# Fitting a nanobody to a nuclear transport factor 2 family protein

A surface that mixes oily and charged groups asks two things of a binder: cover the hydrocarbon, and leave the polar atoms with partners. This site, on a nuclear transport factor 2 family protein from Bacteroidota, poses that problem across strands, loops and a helix. Structures here are computed, and every stated effect on binding comes from a calculated interface score rather than an experiment.

Target, possibly one domain of the protein: MTTQDVANRLVELMRMGQVQQVQEELYADDVTSTEPAHSPIPSATGKNAVMQKGAAFAAMIETRHGGSFSDAVVGGRYFSCAMTLDATFKEKGRMNLEEICVFEVKEGKIVSDQFFF

Starting nanobody: QVQLQESGGGLVQAGGSLRLSCTVSGRISYGSYTGWFRQAAGKGREFVAAMQVFMGKTYHTDSVKGRFTISKDSAKNTMYLQMNSLKPEDTAVYYCAHDNRGSLQENPEAVDNWGQGTQVTVSS

Computed backbone of the complex, before any changes:
């Protein structure tokens, strides 16, 4: 799979809400996931740790009010997408996430992701 | 963006207690901070306390540590500042502040949104 192929598949799955499938299918075993320093969610290394972090975040959501995932912009071995989420979180209230996601691809797999907000 | 509504100011004797409230409405980022600044007559605004809205980690300036506690009621979208053991030096206009940049802003010039302010007066 090319970088564009990986990006297209990721966007397809994310628009269907299948975050766990994205990570299972497209993430490398030694993937790194980097959060900004001010994020309440920590950075993680390794596919299992990244998937567990994602599941824990999803479990905090009481009600999903809306969201979006943009088409990808591809440059070399990287691609970027814009993501939005409007949700009520358990015991934390209604909050909004708007971020840029950047993904690095090697040998048809995502080897790193980073988030900017 | 966000609107901030303060309440709870007033006159209190030294050694007394007061609780300020700040109701936050609008689009709240999960990485944001809400907190309190104060401004004494003839001085600039100074940082008092803040909370990271999603995770709840709190920060207090040294002069209020142990006396002031910041907390929230997420069901009411309300942030509180419990002020105990009040001193005349605590007399100021107290402002609720909200920062969307996802970092703690102790510099008032960096704050995104301000409330209207509420007067706290501590008599000797």
């Amino acid at each position: 799979m090319t970088t564009q192929d990986v990006a297209n598949r990721l966007v397809e799955l994310m628009r269907m809400g299948q975050v766990q499938q994205v990570q299972e299918e497209l993430y490398a075993d030694d993937v790194t996931s980097t959060e900004p320093a001010h994020s309440p969610i920590p950075s993680a290394t390794g596919k299992n740790a990244v998937m567990q972090k994602g599941a824990a975040f999803a479990a905090m959501i009481e009600t999903r009010h809306g969201g979006s995932f943009s088409d990808a912009v591809v440059g070399g071995r990287y691609f970027s997408c814009a993501m939005t989420l409007d949700a009520t979180f358990k015991e934390k209230g209604r909050m909004n996430l708007e971020e840029i996601c950047v993904f690095e691809v090697k040998e048809g797999k995502i080897v790193s992701d980073q988030f900017f907000f | 963006q966000v609107q901030l509504q303060e309440s709870g100011g007033g006159l209190v004797q030294a050694g007394g207690s007061l609780r300020l409230s700040c109701t936050v409405s609008g689009r709240i980022s999960y990485g944001s901070y809400t907190g309190w600044f104060r401004q004494a007559a003839g001085k600039g605004r100074e940082f008092v306390a803040a909370m990271q809205v999603f995770m709840g980690k709190t920060y207090h300036t040294d002069s209020v540590k142990g006396r002031f506690t910041i907390s929230k009621d997420s069901a009411k979208n309300t942030m509180y500042l419990q002020m105990n053991s009040l001193k005349p030096e605590d007399t100021a206009v107290y402002y609720c502040a909200h920062d969307n940049r996802g970092s703690l802003q102790e510099n008032p010039e960096a704050v995104d949104n301000w409330g209207q302010g509420t007067q706290v007066t501590v008599s000797s």

Numbering is sequential along each chain, not by an antibody scheme. Each variant is made from and compared with the working design, the best one so far.

## CDR2 and the patch around Phe89

Changing the binder's Phe54 to Ile gives a predicted loss. Phe54 lies against the target's Pro40, Met60, Phe89, Lys92 and Met95, with a backbone hydrogen bond to Lys92. The variant cannot be placed with confidence, but a smaller, branched side chain plausibly covers this broad patch less well.

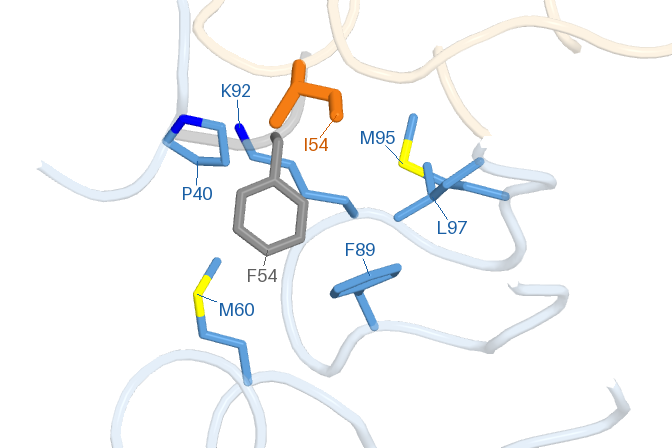
Phe54 to Ile near the target's Pro40, Met60, Phe89, Lys92 and Met95, with the old side chain gray, the new one orange and target residues blue. In every panel, a dashed line is a polar contact in that particular model; the text goes by what most predictions agree on, which may be fewer bonds.

Combining Ser29 to Thr in CDR1 with Phe54 to Ile also scores below the working design. Ser29 only grazes the target's Asn96. The pose is again uncertain, and since the Phe54 change loses by itself, little can be said about threonine.

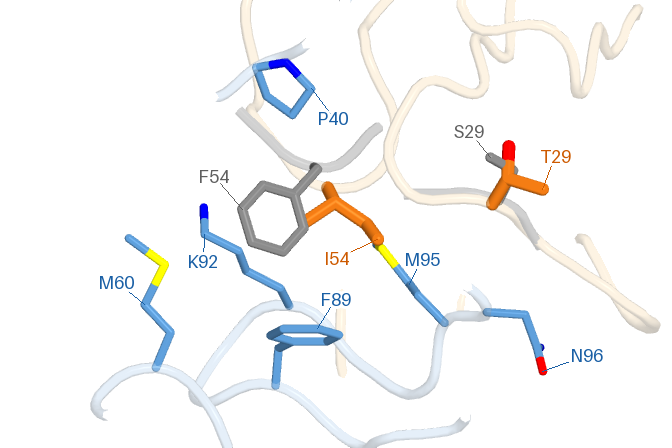
Ser29 to Thr and Phe54 to Ile, laid onto the earlier pose, near the target's Phe89, Met95 and Asn96.

## The CDR loops around Pro40 and Phe117

Tyr30 to Phe in CDR1, together with Met55 to Leu in CDR2, brings a predicted gain, and both changes enter the working design. Tyr30 touches the target's Pro40, Leu97 and Phe117 and forms a backbone-to-backbone hydrogen bond with Asn96. Phe30 keeps all this and adds Phe57, Phe89 and Met95, while Leu55 adds the target's His38 to methionine's contact with Pro40. Shedding a hydroxyl may suit these oily surroundings, though the credit cannot be divided.

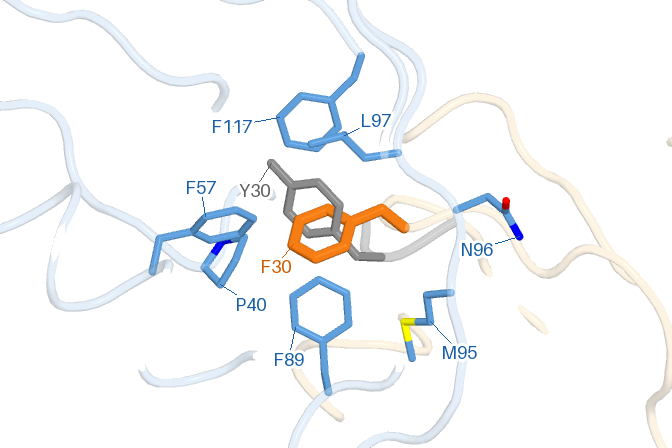
Tyr30 to Phe among the target's Pro40, Phe57, Phe89, Met95, Leu97 and Phe117.

In CDR3, Arg101 to Tyr scores level with the working design and is not kept. Arginine has no lasting partner, whereas tyrosine rests on the target's Phe117. Shifts elsewhere may offset this: the binder's Phe30 trades Met95 for Ile41, and both Leu55 and the backbone of Gly102 lose the target's His38.

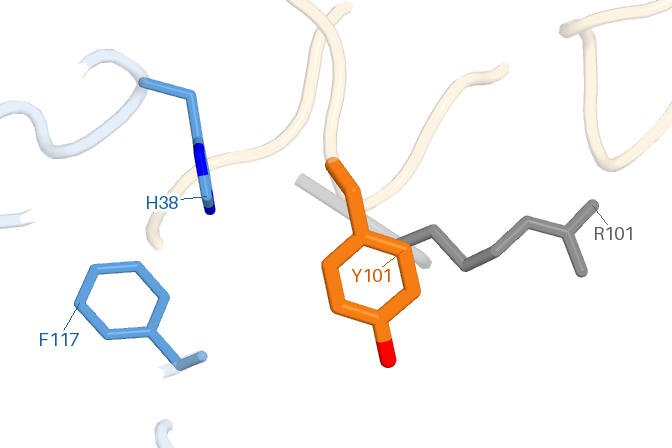
Arg101 to Tyr beside the target's His38 and Phe117.

With Phe30 to Glu, the predicted loss is large. No reliable pose emerges, but a carboxylate among the hydrophobic neighbours of Phe30 would probably give up water without finding a compensating charge.

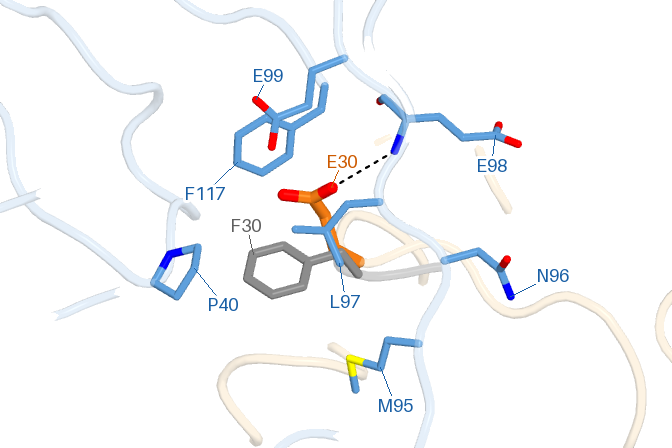
Phe30 to Glu near the target's Pro40, Met95, Leu97 and Phe117.

Phe30 to Trp plus Phe54 to Glu scores far below the working design. Both original rings touch the target's Pro40, Phe89 and Met95, and the variant's placement is unreliable. Tryptophan may be too bulky, glutamate too polar, or both.

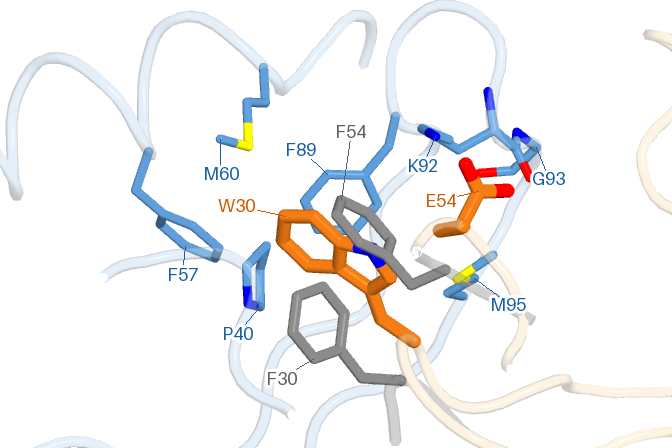
Phe30 to Trp and Phe54 to Glu, laid onto the earlier pose, near the target's Pro40, Phe57, Met60, Phe89 and Met95.

## CDR1 and CDR3 along the Asn96 strand

Ser29 to His scores above the working design and is carried forward. Where serine merely brushes Asn96, histidine lies against the target's Leu97 and Phe117 and hydrogen-bonds to the backbone of Glu98. A ring that can both pack and bond seems suited to this border between oily and polar surface. The gain comes even though the binder's Phe30 exchanges Phe89 for Ile41, and Leu55 and Gly102 lose the target's His38.

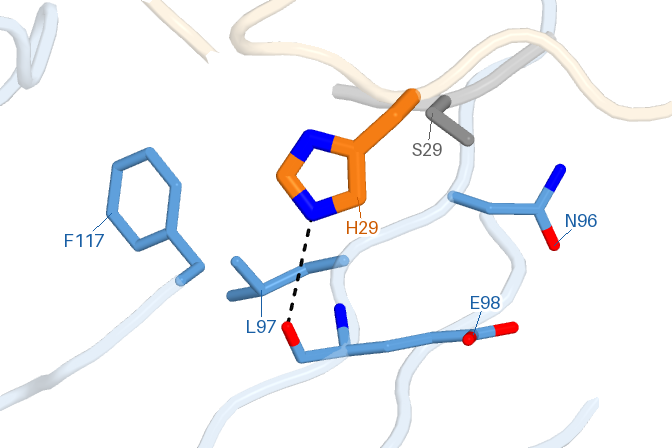
Ser29 to His beside the target's Asn96, Leu97, Glu98 and Phe117.

Next door, Ile28 to Leu leaves the score about the same, so Ile28 stays. Either residue binds the target's Asn96 through the backbone alone. The binder's Arg27, however, moves its salt bridge from Glu98 to Asp86 and comes against the like-charged Arg94, while framework Ser74 leaves the target's Lys92. These exchanges appear to balance.

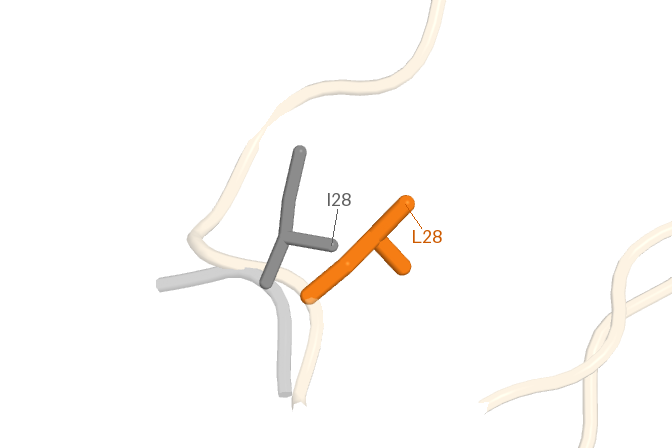
Ile28 to Leu, with no target residue close enough to draw.

Arg101 to Tyr, now with His29 present, produces no appreciable predicted change and is set aside. Arginine skims the target's His38 and Phe117. Tyrosine packs against Phe117, hydrogen-bonds to Glu98 and makes a backbone hydrogen bond with His38. The contacts do not explain why the score stays flat.

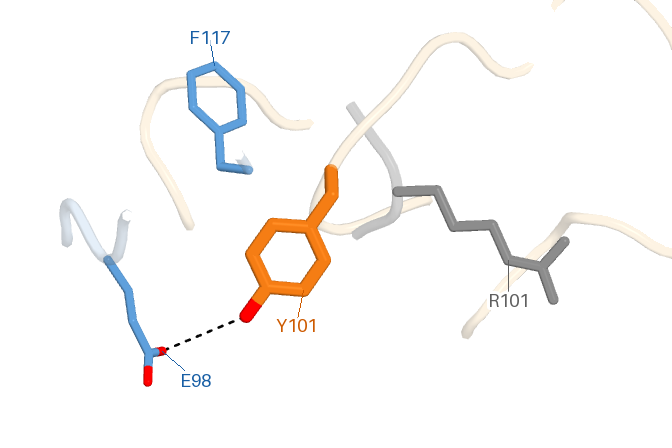
Arg101 to Tyr near the target's Glu98 and Phe117.

Phe30 to Leu yields a predicted gain and joins the working design. Leucine retains the target's Pro40, Met95, Leu97 and Phe117 and the backbone bond to Asn96, and touches Phe89 in place of Ile41. The pocket apparently needs no aromatic ring, and a compact hydrophobic side chain may settle in more easily.

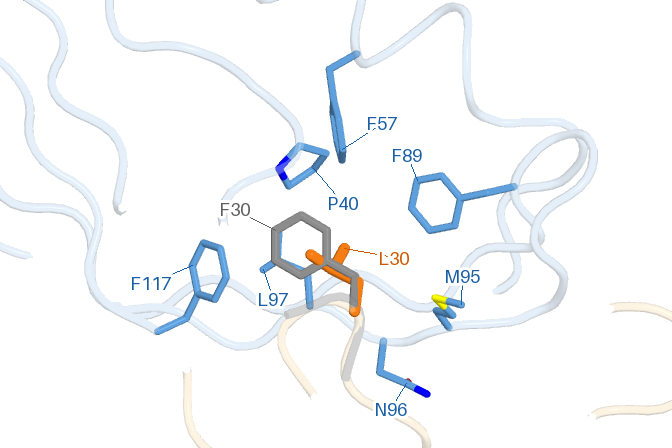
Phe30 to Leu among the target's Pro40, Phe89, Met95, Leu97 and Phe117.

Together, Leu30 to Ile and Arg101 to Tyr score above the working design, which takes on both. Ile30 gives up the target's Phe117 but adds packing with Phe57 and Asn96, keeping its other contacts. Tyr101, replacing an arginine with no stable partner, covers Phe117 and hydrogen-bonds to Glu98. The two may complement each other, with tyrosine taking the surface that position 30 vacates, but neither is tested alone on this background.

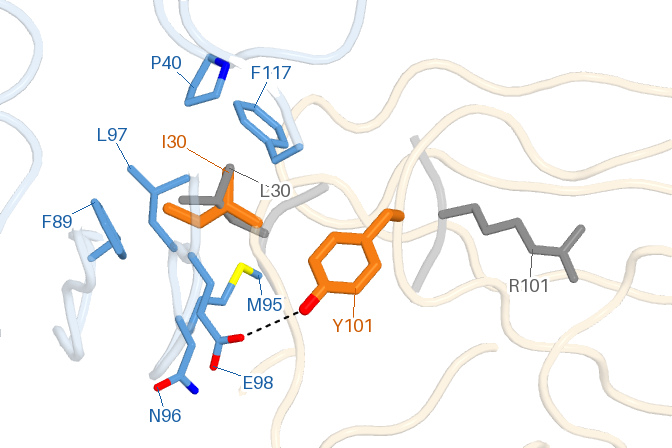
Leu30 to Ile and Arg101 to Tyr near the target's Phe89, Asn96, Leu97, Glu98 and Phe117.

## The flanks at Met95, Lys92 and Glu98

Ile28 to Leu with Phe54 to Leu results in a predicted loss, and neither is kept. Leu28 preserves its backbone bond, but Leu54 loses both packing and hydrogen bonding with the target's Lys92. The binder's Arg27 drops its bonds to Asn96 and Glu98, touching Met95 and nearing Arg94, and Ile30 leaves Pro40. A new backbone bond from His29 to Asn96 seems not to compensate. Either change could be responsible.

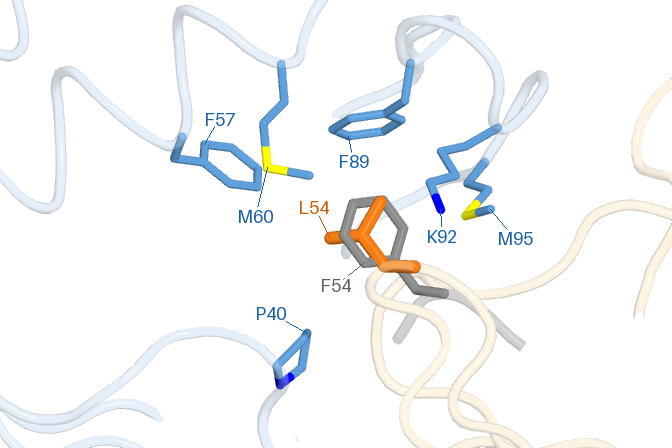
Phe54 to Leu near the target's Pro40, Met60, Phe89, Lys92 and Met95.

Val53 to Leu in CDR2 scores on a par with the working design, and valine remains. Both side chains make only glancing contact with the target's Met95, so the extra carbon probably finds little to do. The binder's Ile30 picks up Ile41 without evident benefit.

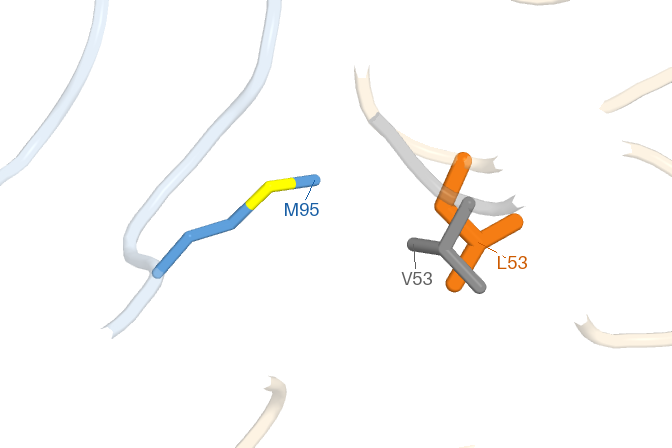
Val53 to Leu beside the target's Met95.

Pairing Phe54 to Leu with Ser103 to Ile in CDR3 gives a large predicted loss. Leu54 still touches the target's Pro40, Phe89, Lys92 and Met95, but loses Met60 and the backbone bond to Lys92. Neither residue at 103 holds a contact. Poorer coverage at 54 is a plausible cause, although an indirect effect of Ile103 cannot be excluded.

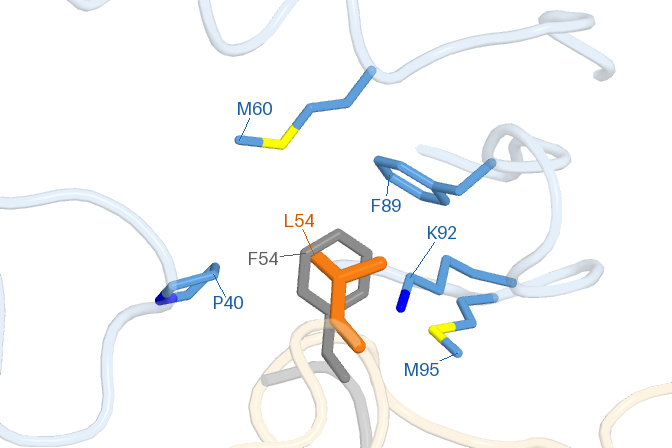
Phe54 to Leu near the target's Pro40, Met60, Phe89, Lys92 and Met95.

Ile28 to Leu alone now scores below the working design and is dropped. Its backbone bond survives, and the binder's Arg27 again swaps Glu98 for Asp86 and meets Arg94. Unlike in the earlier, neutral test, Arg27 also loses its hydrogen bond to Asn96, and Tyr101 loses its bond to Glu98. Position 28 seems to act through its neighbours, so its effect depends on the contacts it can disturb.

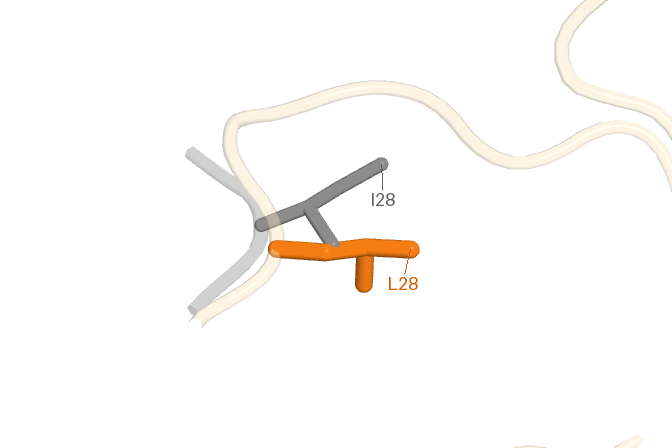
Ile28 to Leu, with no target residue near enough to be shown.

## The whole interface

The best design carries Ser29 to His, Tyr30 to Ile, Met55 to Leu and Arg101 to Tyr. It scores far above the starting nanobody, and its predicted interface is of moderate confidence.

Final sequence: QVQLQESGGGLVQAGGSLRLSCTVSGRIHIGSYTGWFRQAAGKGREFVAAMQVFLGKTYHTDSVKGRFTISKDSAKNTMYLQMNSLKPEDTAVYYCAHDNYGSLQENPEAVDNWGQGTQVTVSS

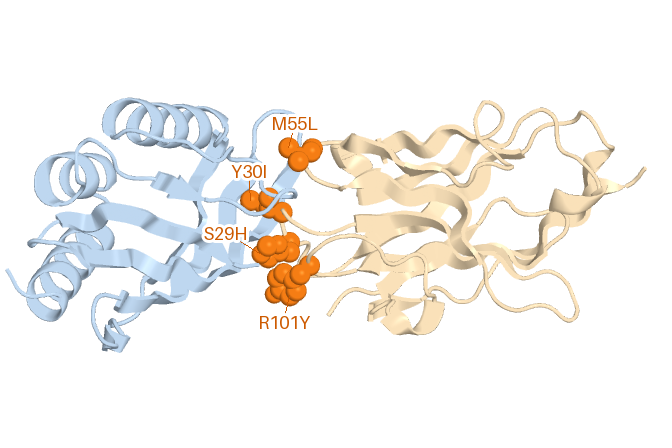
The final complex, with the target pale blue, the binder pale orange and side chains that differ from the start as orange spheres.

The predictions favor a hydrophobic centre built on binder positions 30 and 54. Position 30 suits a compact aliphatic side chain against the target's Pro40, Phe89, Met95 and Leu97. Position 54 does best with phenylalanine spanning Met60 to Lys92, with Leu55 alongside on Pro40.

At the rim, they favor backbone bonds from binder residues 28 and 30 to the target's Asn96, a salt bridge from Arg27 to Glu98, and rings that both pack and hydrogen-bond near Glu98 and Phe117: His29 and, in the company of Ile30, Tyr101. They argue against negative charge in the oily centre, smaller replacements for Phe54, and changes at 28 that unsettle the bonds to Asn96 and Glu98.